# Designing a nanobody against a Selenomonas helix-turn-helix protein

The target is a putative YlxM/p13-like helix-turn-helix protein from Selenomonas, or possibly one domain of it.

Target sequence: MNQKSKDARSQLKRATRREFERLVYEAMLTPMQEHIIRLHIVKDVSVPIIAMRMALSETTVRNNLAAIYDKVAKI

Starting nanobody, numbered sequentially along the chain: QVQLQESGGGLVQAGGSLRLSCAASGRTLSNYIVGWFRQAPGKEREFVATIRPGDGATYYTDSVKGRFTISRDNAKNTVYLQMNSLKPDDTAVYYCAAVDERLLYSPVRDDPVYWGQGTQVTVSS

Every structure and binding effect described here is a computational prediction, not a measurement.

## 1. Position 104

Basically, histidine in place of the binder's Leu104 pushes predicted binding upward. In CDR3, leucine lies against the target's His35 and Leu39. Histidine gives up Leu39 but hydrogen-bonds to His35, suggesting that this spot suits a polar partner. New hydrogen bonds also link binder Arg52 to the backbone of target Arg53, and the backbones of binder Asp110 and target Lys43. This variant becomes the reference.

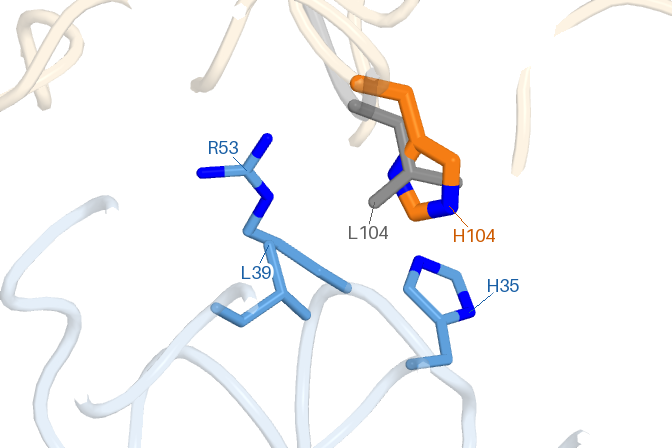
Histidine in place of Leu104 near target His35, Leu39 and Arg53, with the old side chain gray, the new one orange and target residues blue. Throughout, dashed lines are the polar contacts of just the one model drawn; the text follows the consensus of the predictions, so the two can differ.

## 2. Position 110

When glutamate is introduced in place of the reference's Asp110, predicted binding holds about steady. Both acids put negative charge near target Asp44. The backbone hydrogen bond to target Lys43 disappears, as does the bond from binder His104 to target His35, at little apparent cost. The reference keeps aspartate.

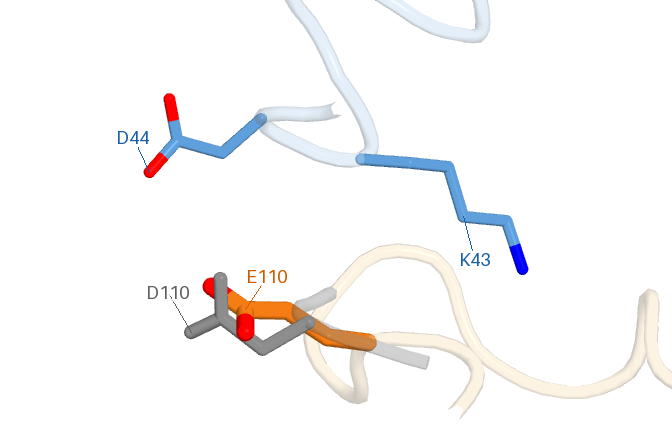
Glutamate in place of Asp110, with target Lys43 and Asp44.

## 3. Position 108

The variant with threonine in place of the binder's Val108 is predicted to be severely compromised, with no reliable placement on the target. Val108, in CDR3, makes a backbone hydrogen bond to target Lys43. The similarly shaped threonine could do likewise, so the contacts do not explain the loss. Valine stays.

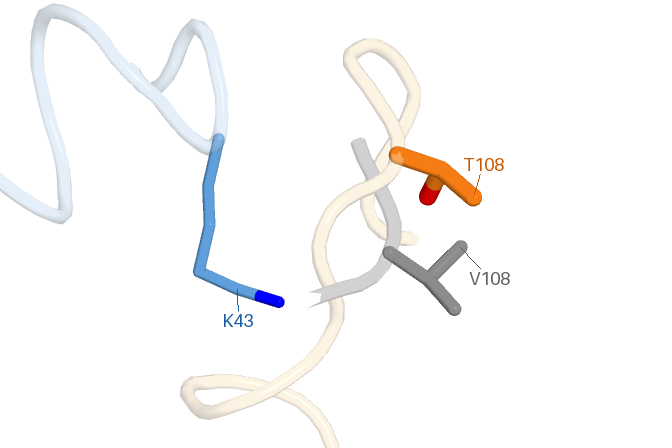
Threonine in place of Val108, laid onto the earlier pose beside target Lys43.

## 4. Positions 33 and 111

Basically, histidine in place of the binder's Ile33, with glutamine in place of Asp111, pushes predicted binding far downward. Ile33, in CDR1, rests on target Met52 and Arg53, while Asp111, in CDR3, forms salt bridges with target Lys43 and Arg53. The variant has no dependable pose and is dropped. Altered packing, lost charge or both could be responsible.

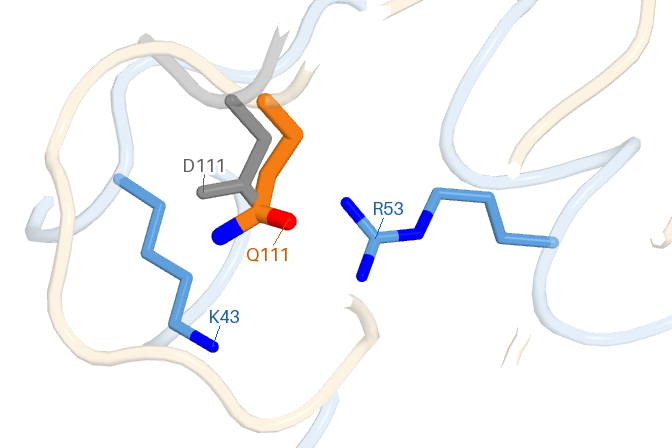
Glutamine in place of Asp111, with target Lys43 and Arg53.

## 5. Positions 33 and 59

When the reference takes aspartate in place of Ile33 and asparagine in place of Tyr59, predicted binding declines steeply and the docking becomes uncertain. Tyr59, in CDR2, covers the target loop of Ala55, Leu56 and Ser57 and hydrogen-bonds to the Ser57 backbone. Both changes trade nonpolar surface for small polar groups, a plausible but shared cause. Neither is kept.

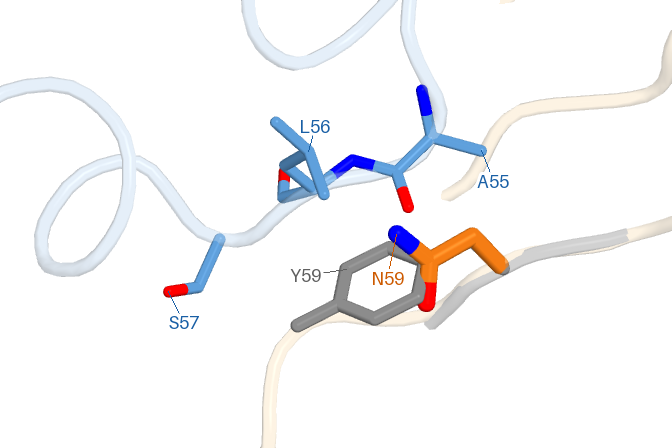
Asparagine in place of Tyr59, laid onto the earlier pose by target Ala55, Leu56 and Ser57.

## 6. Position 113

The variant with isoleucine in place of the binder's Val113 behaves as a weaker binder in the prediction. Either side chain touches target Ile49, but binder Arg109 loses its hydrogen bond to the backbone of target Ile41 and its packing against Val42 and Lys43. The extra bulk may shift CDR3, so valine remains.

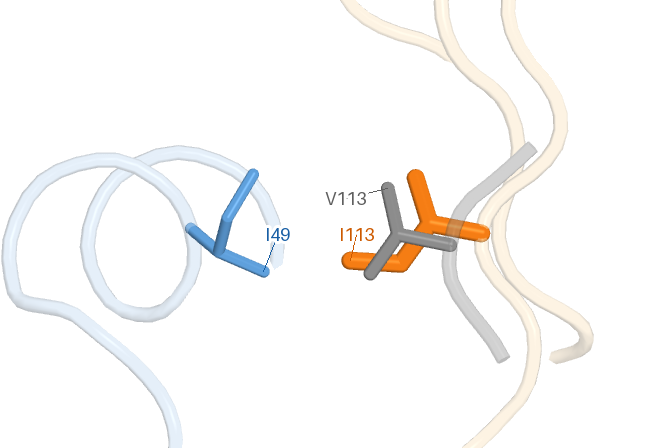
Isoleucine in place of Val113, with target Ile49.

## 7. Positions 106 and 111

Basically, histidine in place of the binder's Ser106, with glutamate in place of Asp111, sends predicted binding sharply downward, leaving no credible complex. Both original residues engage target Lys43, Ser106 through a backbone hydrogen bond. Glutamate preserves the charge, so its longer reach or the histidine's bulk may be the obstacle. The reference stands.

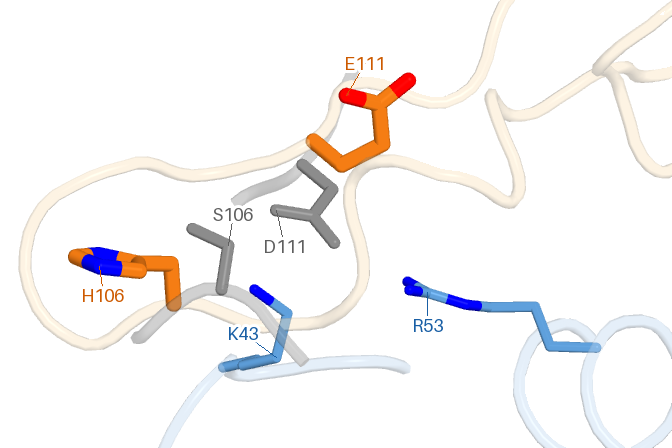
Histidine in place of Ser106 and glutamate in place of Asp111, laid onto the earlier pose near target Lys43 and Arg53.

## 8. Position 97

When glycine is introduced in place of the reference's Ala97, predicted binding falls heavily and no trustworthy pose emerges. Alanine only grazes target Met52, which hardly explains so large an effect. Glycine may loosen the base of CDR3. Alanine is retained.

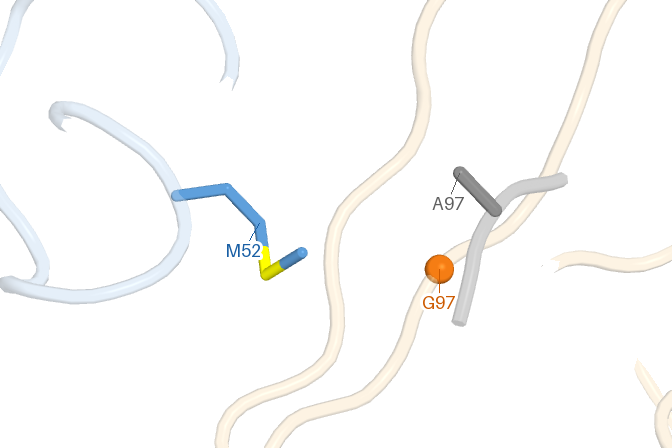
Glycine in place of Ala97, with target Met52.

## 9. Positions 104 and 109

The variant with arginine in place of the binder's His104 and lysine in place of Arg109 is modelled as a far poorer binder, with an unresolved position on the target. At stake are the bond from His104 to target His35 and those from Arg109 to the backbone of target Ile41 and Val42. Arginine at 104 also adds positive charge near target Arg53. The effects cannot be separated, and both changes are discarded.

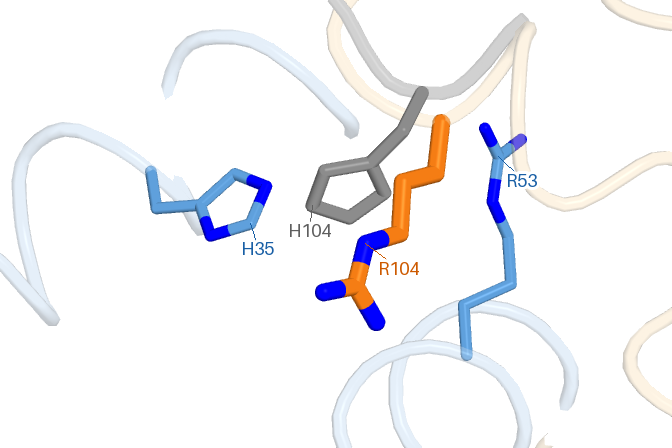
Arginine in place of His104, laid onto the earlier pose with target His35 and Arg53.

## 10. Position 111

Basically, glycine in place of the binder's Asp111 drives predicted binding far downward, and the model cannot settle on a pose. This change comes alone, so it shows that Asp111 matters in itself. Glycine cannot form the salt bridges to target Lys43 and Arg53, and may also make the loop floppier. Aspartate stays.

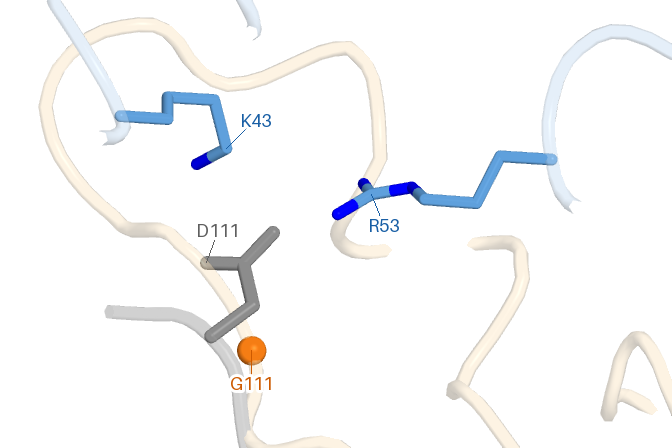
Glycine in place of Asp111, laid onto the earlier pose with target Lys43 and Arg53.

## 11. Position 50

When tryptophan is introduced in place of the reference's Thr50, predicted binding declines drastically, with no convincing fit. This CDR2 threonine nestles against target Met52 and Ala55 and hydrogen-bonds to the Met52 backbone. A large indole ring probably crowds the site and forfeits that bond. The change is set aside.

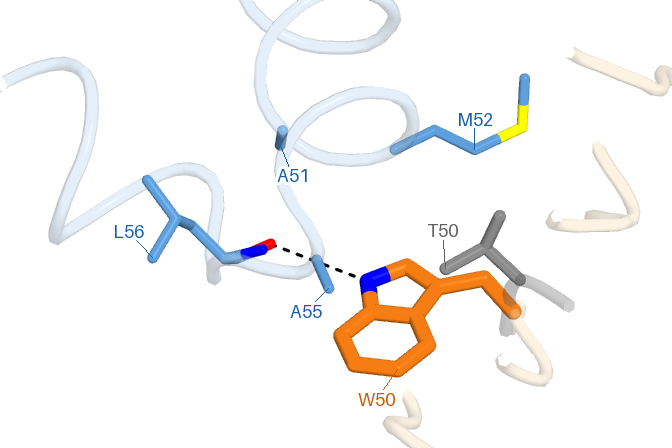
Tryptophan in place of Thr50, with target Ala51, Met52, Ala55 and Leu56.

## 12. Positions 59 and 99

The variant with leucine in place of the binder's Tyr59 and isoleucine in place of Val99 is expected to bind much more weakly, and its pose is doubtful. Leucine removes the flat ring from the target's Ala55–Ser57 loop, while isoleucine enlarges a CDR3 residue seated against target Met52 and Arg53. Both are hydrophobic, so shape may be the problem at either site. Neither carries forward.

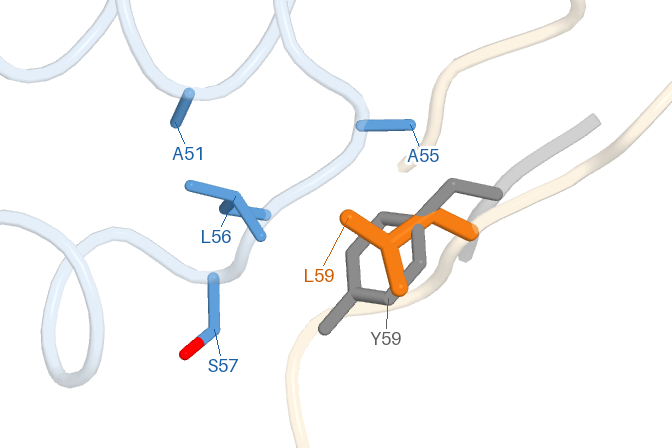
Leucine in place of Tyr59, with target Ala51, Ala55, Leu56 and Ser57.

## 13. Position 99

Basically, tryptophan in place of the binder's Val99 pushes predicted binding steeply downward, and the complex loses any well-defined arrangement. The space against target Met52 and Arg53 seems too tight for it, a reading that also fits the isoleucine variant. Valine is kept.

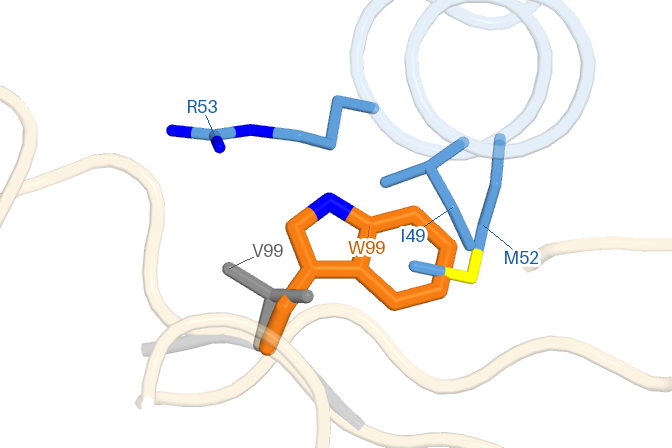
Tryptophan in place of Val99, laid onto the earlier pose among target Ile49, Met52 and Arg53.

## 14. Positions 35 and 111

When the reference takes threonine in place of Gly35 and leucine in place of Asp111, predicted binding drops sharply, without a reliable docking. Gly35, in CDR1, just brushes target Met52, where an added side chain may not fit. Leucine cannot pair with the charges of target Lys43 and Arg53. Either change could suffice, and both are dropped.

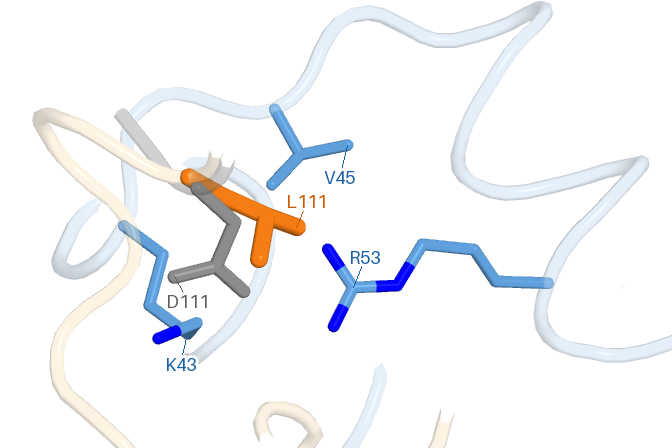
Leucine in place of Asp111, laid onto the earlier pose with target Lys43, Val45 and Arg53.

## 15. Position 59

The variant with phenylalanine in place of the binder's Tyr59 is predicted to be a greatly improved binder. The ring still covers target Ala55, Leu56 and Ser57, although the hydrogen bond to Ser57 goes. Binder Arg52 also loses its bond to target Arg53, and binder Arg109 its contact with target Val42. These losses do not explain the gain, but the site may prefer a ring with no hydroxyl to strip of water. That would fit the asparagine and leucine variants, which lack the ring. This variant becomes the reference.

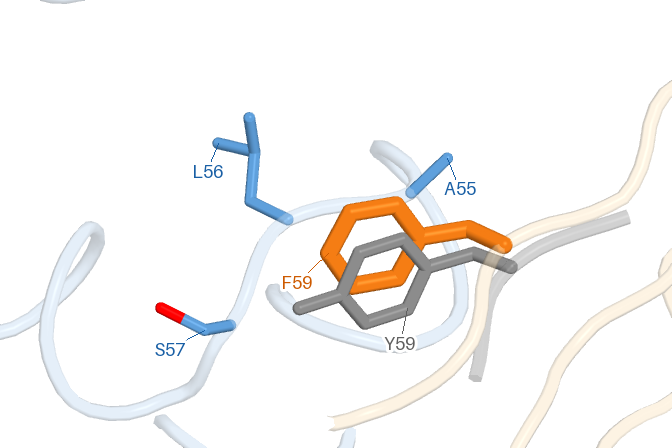
Phenylalanine in place of Tyr59, with target Ala55, Leu56 and Ser57.

## 16. Positions 105 and 109

Basically, aspartate in place of both the binder's Tyr105 and its Arg109 pushes predicted binding upward. Tyr105 has no lasting target contact, whereas Asp105 hydrogen-bonds to target His35. Arg109 by now only leans on target Lys43, whereas Asp109 makes a backbone hydrogen bond to it. Binder His104 also comes to rest against target Arg53. A more acidic CDR3 plausibly suits these basic residues, though neither change earns the credit alone. Both are kept.

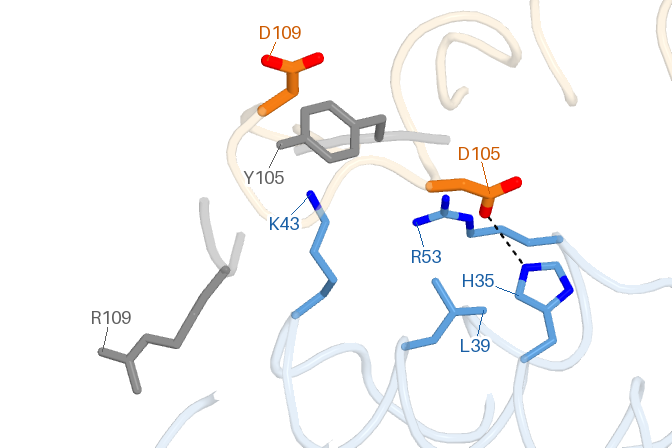
Aspartate in place of Tyr105 and Arg109, with the old binder laid onto the new pose near target His35, Leu39, Lys43 and Arg53.

## What this target wants

The best design is the variant from section 16, carrying His104, Phe59, Asp105 and Asp109. It is predicted to bind far better than the start, with a confidently modelled interface.

Final sequence: QVQLQESGGGLVQAGGSLRLSCAASGRTLSNYIVGWFRQAPGKEREFVATIRPGDGATFYTDSVKGRFTISRDNAKNTVYLQMNSLKPDDTAVYYCAAVDERLHDSPVDDDPVYWGQGTQVTVSS

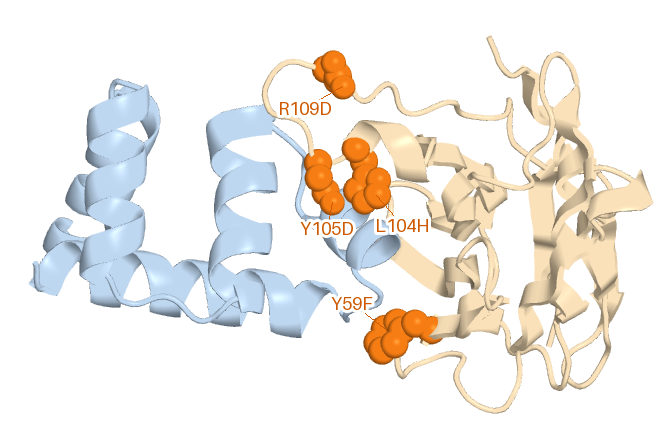
The final complex, with the target pale blue, the binder pale orange and the side chains that differ from the start as orange spheres.

The predictions favor a close, largely nonpolar fit around the target's Pro48, Ile49, Ala51 and Met52. The binder supplies it through Ile33, Val99, Val113 and the framework aromatics Phe37, Phe47 and Trp115, with compact Thr50 bonding to the backbone of target Met52. Over the target's Ala55–Ser57 loop, they favor phenylalanine at binder position 59.

Toward the target's His35, Lys43 and Arg53, they favor a polar, acidic CDR3. Binder Asp111 provides the salt bridges, His104 meets Arg53, Asp105 bonds to His35, and Ser106 and Asp109 make backbone hydrogen bonds to Lys43.

The predictions disfavor extra bulk at binder positions 50, 99 and 113, glycine at 97 or 111, and threonine at 108. Changing Ile33 or Gly35, or removing the ring at 59, also looks risky, although those changes appear only in combination with others.